# Shaping a helical minibinder against a DUF7344 protein

The target is a DUF7344 domain-containing protein from Haloplanus salinus: MDPHSSDVDTEAFDVQSHHIDTVFDLLRDRRRRYVLYALDDADGSVVPLEDVVEAVLTYEASVGETGERPPGQVVRTNLVHAHLPRLSSAGVIERNARTGEIRVDAHPLLDEWLGRVRSLEHE

The starting minibinder has 86 residues: DEDDEDDEEDIDELIQRAILLEILLDMLKKGKNYSMILRLLKAFGIDVEPPPSESAENRRRLEKIIERKISKVKRKIRRKRAKRAQ

Predicted structure:
């Protein structure tokens, strides 16, 4: 690394590196990708949890060999306890526990990669 | 018998590897910091022998290495999907 970086440039490098690690971590899990696709497909930045669960069930049925939908309550529990908390801690969403609504926050690097990853996954 | 060693690789793991490789390739093409890219390769356990120092030639060499890896991973994904559809 060149030593000519200013403090601002060094700080930008560290932040960029952590954002890349975060983006990959968010994209590595298949069900979490389906959550992200569902949020990206929604018409607004506030999405009911039930809509996300339904979309994930649909995605998982389409890739399964049987065509059967997974048990909806099992998927909902998994989203609520594993994937939504991780997305929230990464700053991608905010959950309203009272209403069950999910607010989608802009994440420019993740947003850039989501479309590319969706294309890769359909091959 | 259709069993081989590749049956142990999970399609999700192959997709995960392809995603990471695509991100790293994009960083290379955008001129991002070379040492950061090498650290990410090591941190995520990508089996690559990258040229150790930055130069324009070494960036192109690493790009080609990563492009080959991506092509191989995508072929494995297609073959596993074809086997499961049988």
């Amino acid at each position: 690394m060149d030593p000519h970086s200013s403090d601002v440039d060094t700080e930008a490098f560290d932040v960029q590196s952590h954002h890349i690690d975060t983006v990959f971590d968010l994209l590595r899990d298949r069900r979490r990708r389906y959550v992200l696709y569902a949020l990206d497909d929604a018409d607004g930045s506030v999405v009911p949890l039930e809509d996300v669960v339904e979309a994930v069930l649909t995605y998982e049925a389409s890739v399964g060999e049987t065509g059967e939908r997974p048990p909806g309550q099992v998927v909902r529990t998994n989203l609520v306890h594993a994937h939504l908390p991780r997305l929230s801690s990464a700053g991608v969403i905010e959950r309203n526990a009272r209403t069950g609504e999910i607010r989608v926050d802009a994440h420019p690097l993740l947003d850039e990669w989501l479309g590319r990853v969706r294309s890769l996954e359909h091959e | 018998d259709e069993d081989d060693e590749d049956d142990e690789e999970d399609i999700d793991e192959l997709i995960q590897r392809a995603i990471l490789l695509e991100i790293l390739l994009d960083m290379l093409k955008k001129g991002k910091n070379y040492s950061m890219i090498l650290r990410l390769l090591k941190a995520f356990g990508i089996d690559v022998e990258p040229p150790p120092s930055e130069s324009a030639e070494n960036r192109r060499r690493l790009e080609k290495i990563i492009e080959r890896k991506i092509s191989k991973v995508k072929r494995k994904i297609r073959r596993k999907r074809a086997k499961r559809a049988q």

The site is mostly helical. The target offers hydrophobic side chains, including Phe13, Ile20, Phe24, Trp113, Val117 and Leu120, among charged ones such as Asp21, Arg33, Glu112 and Arg116. The binder meets them mainly with its second, third and fourth helices.

All structures and outcomes here are computed, so they are plausible but untested by experiment. Each trial makes one or more swaps in the running best and is compared with it.

## Trial 1: Arg39Met

What happens when Arg39Met removes a charge from the binder's third helix? Predicted binding hardly moves, and the starting design stays. Both side chains rest against the target's Phe13, which suggests that this contact does not need the charge.

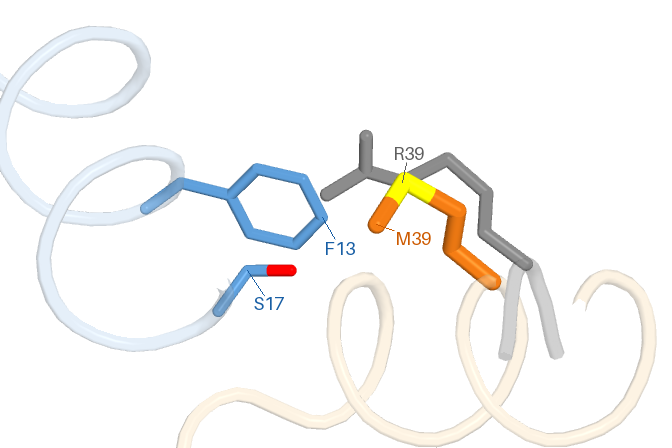
Arg39Met beside target Phe13 and Ser17, with the old side chain gray, the new one orange and target residues blue. The close-ups each come from a single predicted structure, whose polar contacts are dashed; the description keeps to bonds found in a majority of the models.

## Trial 2: Asp12Tyr, Phe44Leu and Arg84Asn

How do Asp12Tyr, Phe44Leu and Arg84Asn fare together? The calculation disfavors them, and they are dropped. Beforehand, binder Asp12 forms a salt bridge with target Arg33, Phe44 lies against target Asp21 and Phe24, and Arg84 grazes target Glu65. The variant cannot be placed reliably, so its contacts are unknown and no single swap takes the blame.

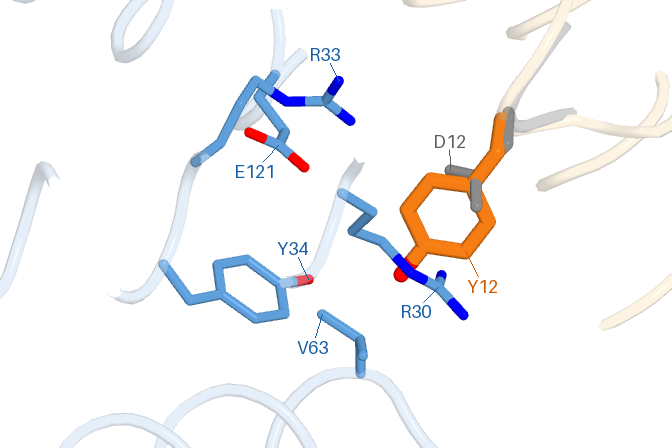
Asp12Tyr, overlaid on the earlier pose, near target Arg30, Arg33 and Glu121.

## Trial 3: Phe44Tyr

Does the hydroxyl added by Phe44Tyr matter? It is predicted to strengthen binding, and Tyr44 enters the running best. This ring on the third helix still meets target Phe24, while simple packing against target Asp21 becomes a hydrogen bond. Tyrosine probably suits the spot because it serves an aromatic neighbor and an acidic one at once.

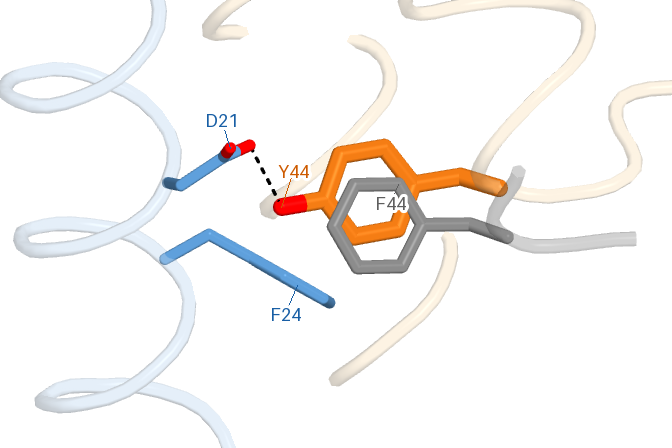
Phe44Tyr with target Asp21 and Phe24.

## Trial 4: Leu40Phe

What about Leu40Phe, one turn back along that helix? The calculation favors it, so Phe40 is carried forward with Tyr44. Leucine touches target Ile20, whereas phenylalanine reaches both Ile20 and Asp21. The broader side chain likely covers more of the target's helix.

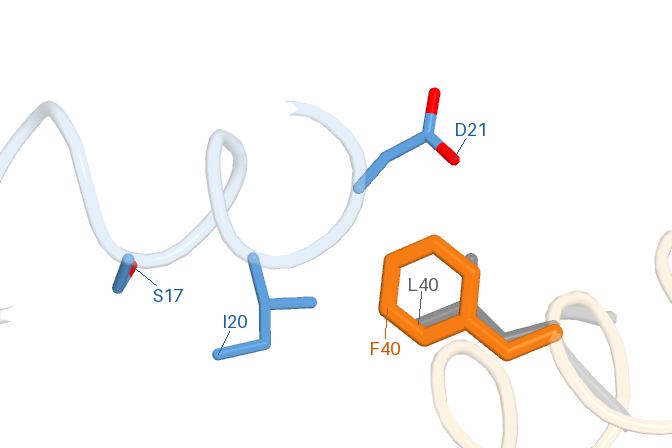
Leu40Phe with target Ser17, Ile20 and Asp21.

## Trial 5: Arg81Ala

What follows when Arg81Ala shortens a side chain on the fourth helix? Binding is predicted to weaken, so Arg81 stays. Arginine donates a hydrogen bond to the backbone of target Glu121, while alanine makes no lasting contact. Binder Ile19 and Ile23 also lose touch with target Arg33 and Phe24, respectively, so the arginine may steady the wider interface.

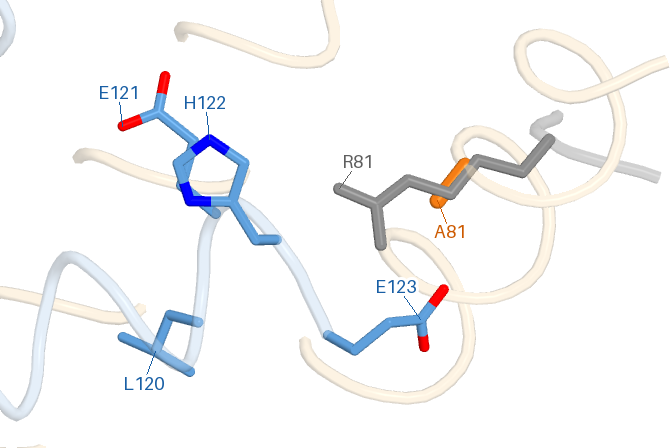
Arg81Ala beside target Leu120, Glu121, His122 and Glu123.

## Trial 6: Ile23Met

Does Ile23Met, a more flexible side chain on the second helix, make a difference? The calculation is indifferent, and Ile23 remains. Methionine keeps the contacts with target Phe24 and Trp113 and adds Val23, but binder Ile19 parts from target Arg33. The gain and loss may cancel.

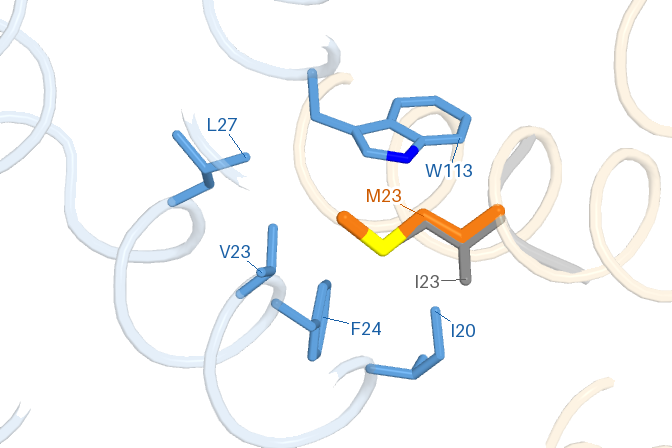
Ile23Met, with the old binder overlaid on the new pose, near target Val23, Phe24 and Trp113.

## Trial 7: Glu22Ala

How does the second helix respond to Glu22Ala? Predicted binding is about the same, and the swap is not kept. Alanine touches target Trp113 as glutamate does, so the acid appears dispensable. Elsewhere, binder Lys74 trades its contact with target Leu120 for a salt bridge to Glu123.

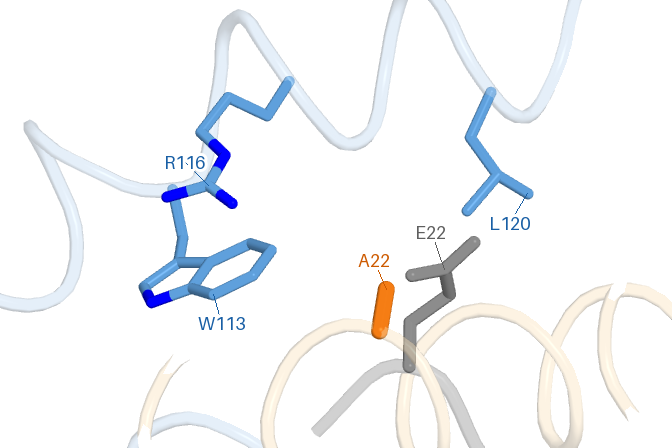
Glu22Ala with target Trp113, Arg116 and Leu120.

## Trial 8: Tyr44Leu

What does Tyr44Leu do by exchanging a ring for a branched chain? It is strongly disfavored by the calculation, and Tyr44 stays. Leucine keeps neither the hydrogen bond to target Asp21 nor the contact with Phe24, and binder Ile23 loses Phe24 too. Being hydrophobic seems insufficient here without the ring's reach and flat face.

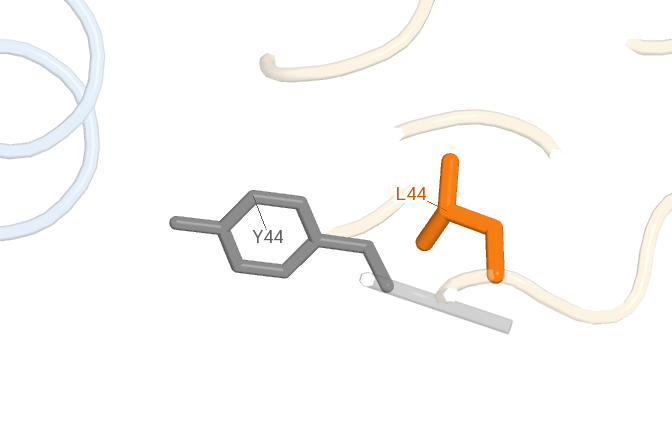
Tyr44Leu, with the old binder overlaid on the new pose.

## Trial 9: Leu20Met, Lys30Arg and Tyr44Gln

Where does combining Leu20Met, Lys30Arg and Tyr44Gln lead? The set is predicted to weaken binding greatly and is discarded. Binder Met20 preserves the contact with target Phe24, and Arg30 the salt bridge with target Glu112. Gln44, however, holds neither target Asp21 nor Phe24, and binder Ile19 also leaves Phe24. The missing ring is the likeliest cause, given the previous trial, although these swaps are not separated.

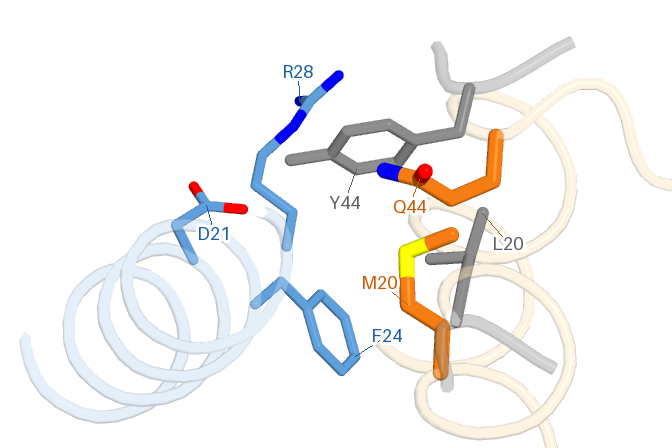
Tyr44Gln and Leu20Met with target Asp21, Phe24 and Arg28.

## Trial 10: Ala18Leu, Ile19Val and Arg81Ser

And if Ala18Leu, Ile19Val and Arg81Ser arrive together? The calculation disfavors them heavily, and none is kept. In the running best, Ala18 meets target Leu120, Ile19 sits against target Phe24, Arg33 and Val117, and Arg81 bonds to the target's backbone. No trustworthy pose emerges for the variant. Losing Arg81 may contribute, as it does with alanine, but each swap's share is unknown.

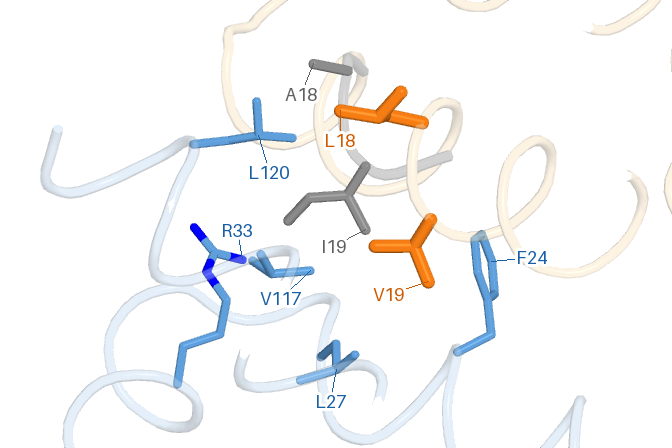
Ile19Val and Ala18Leu near target Phe24, Arg33, Val117 and Leu120.

## Trial 11: Glu22Asn

What changes when Glu22Asn replaces the acid with a shorter amide? Little, by the calculation, so the running best stands. Asparagine maintains the contact with target Trp113, again suggesting that the charge is optional. Binder Met36 picks up target Phe13, while Lys74 lets go of target Leu120.

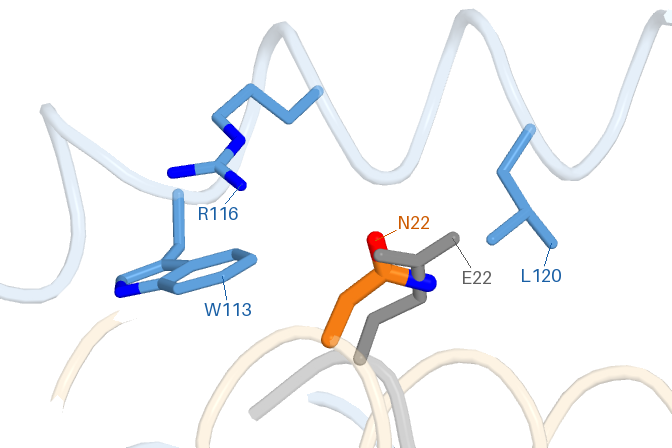
Glu22Asn with target Trp113, Arg116 and Leu120.

## Trial 12: Lys32Tyr

What comes of placing a ring in a binder loop with Lys32Tyr? Predicted binding stays level, and Lys32 is retained. Lysine has no persistent partner at this stage, whereas tyrosine lies against target Gln16 and Ile20. The contacts do not explain why this extra packing earns nothing.

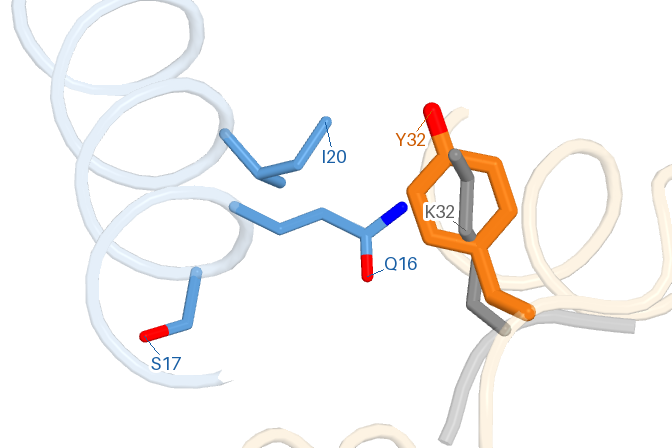
Lys32Tyr with target Gln16, Ser17 and Ile20.

## Trial 13: Lys30Gln

How does Lys30Gln, which removes a charge from the second helix, turn out? It is predicted to weaken binding, so Lys30 stays. Lysine forms a salt bridge with target Glu112, which glutamine only brushes. Binder Asp26 starts out close to that same acid, so a positive charge may also ease their repulsion.

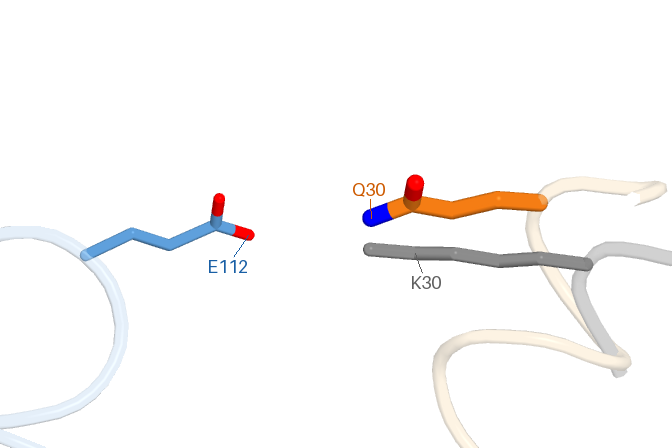
Lys30Gln with target Glu112.

## Trial 14: Glu22Arg

What if Glu22Arg reverses the charge at position 22? The calculation disfavors this sharply, and it is rejected. Glutamate rests on target Trp113, but the arginine variant has no dependable pose to inspect. Since alanine and asparagine are tolerated, added bulk or repulsion from nearby target Arg116 is a likelier cause than loss of the acid.

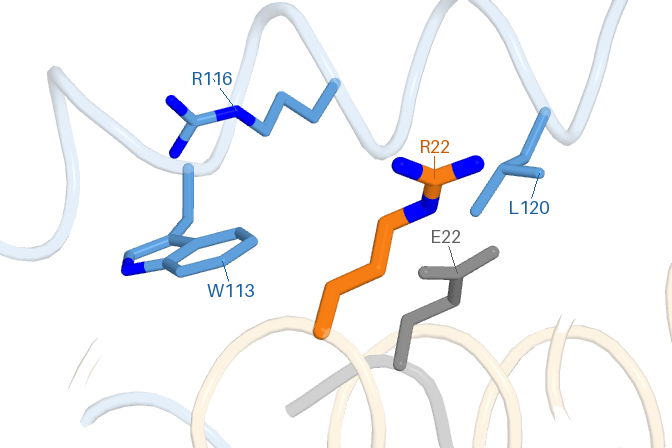
Glu22Arg with target Trp113, Arg116 and Leu120.

## Trial 15: Glu22Ile

How does a hydrophobic option, Glu22Ile, compare with the running best? Binding is predicted to weaken, and Glu22 remains. Isoleucine leans on target Arg116 instead of Trp113. Glutamate, alanine and asparagine all meet that tryptophan, so branching close to the backbone may fit poorly here.

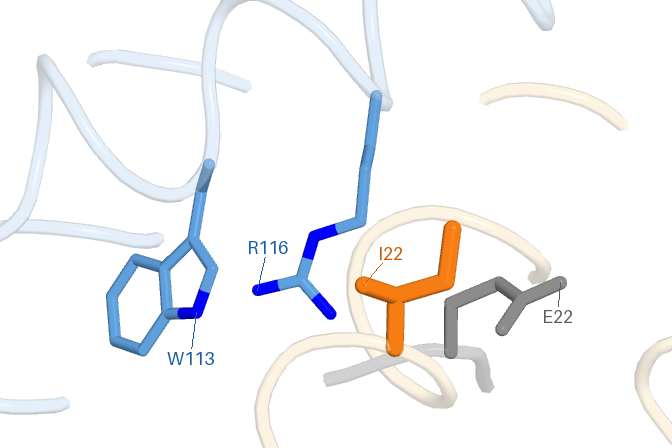
Glu22Ile with target Trp113 and Arg116.

## Trial 16: Ile19Leu, Met27Ala and Ala43Lys

What is the joint effect of Ile19Leu, Met27Ala and Ala43Lys? They are favored by the calculation, and all three join the running best. Binder Leu19 keeps target Phe24 and Val117 and reaches Leu27 in place of Arg33. Ala27 only skims target Ile20, where methionine makes fuller contact. Lys43 forms a salt bridge with target Asp21, where alanine has no regular partner. The new charge pair and the repacking could both help, but neither is tested alone.

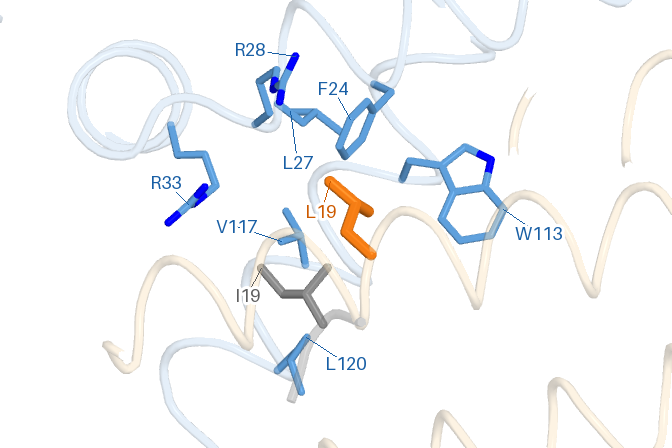
Ile19Leu near target Phe24, Leu27, Arg33 and Val117.

## The overall best design

The best design carries Ile19Leu, Met27Ala, Leu40Phe, Ala43Lys and Phe44Tyr. The calculation favors it over the start by a wide margin, and its interface is modelled with confidence.

Its sequence is: DEDDEDDEEDIDELIQRALLLEILLDALKKGKNYSMILRFLKKYGIDVEPPPSESAENRRRLEKIIERKISKVKRKIRRKRAKRAQ

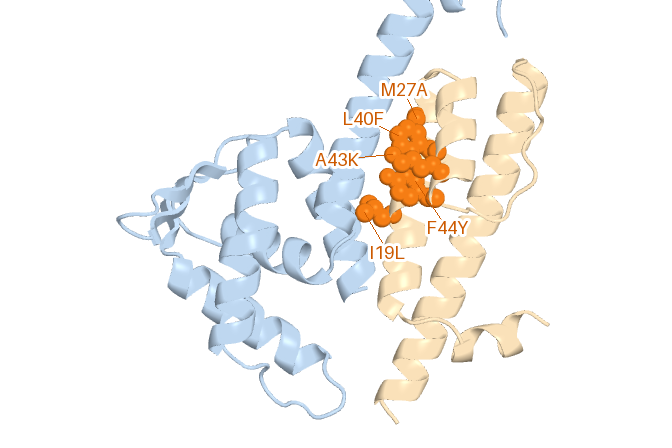
The final complex, with the target pale blue, the binder pale orange and side chains that differ from the start as orange spheres.

## What this target wants from a binder

The predictions favor hydrophobic cover for the target's Ile20, Phe24, Leu27, Trp113 and Val117, supplied by binder Leu19, Leu20 and Ile23. On the third helix they favor aromatic rings: phenylalanine at 40 and tyrosine at 44, which pairs packing on target Phe24 with a hydrogen bond to Asp21.

Around this core, they favor a positive side chain at binder position 30, facing target Glu112, and arginine at 81, reaching the backbone near the target's end. Salt bridges from binder Lys43 to target Asp21, and from binder Asp12 to target Arg30 and Arg33, fit this pattern, though their separate value is untested.

The predictions argue against giving up the ring at binder position 44, trimming Arg81 or neutralizing Lys30. Position 22 accepts glutamate, alanine or asparagine beside target Trp113, but isoleucine and especially arginine are predicted to weaken binding there.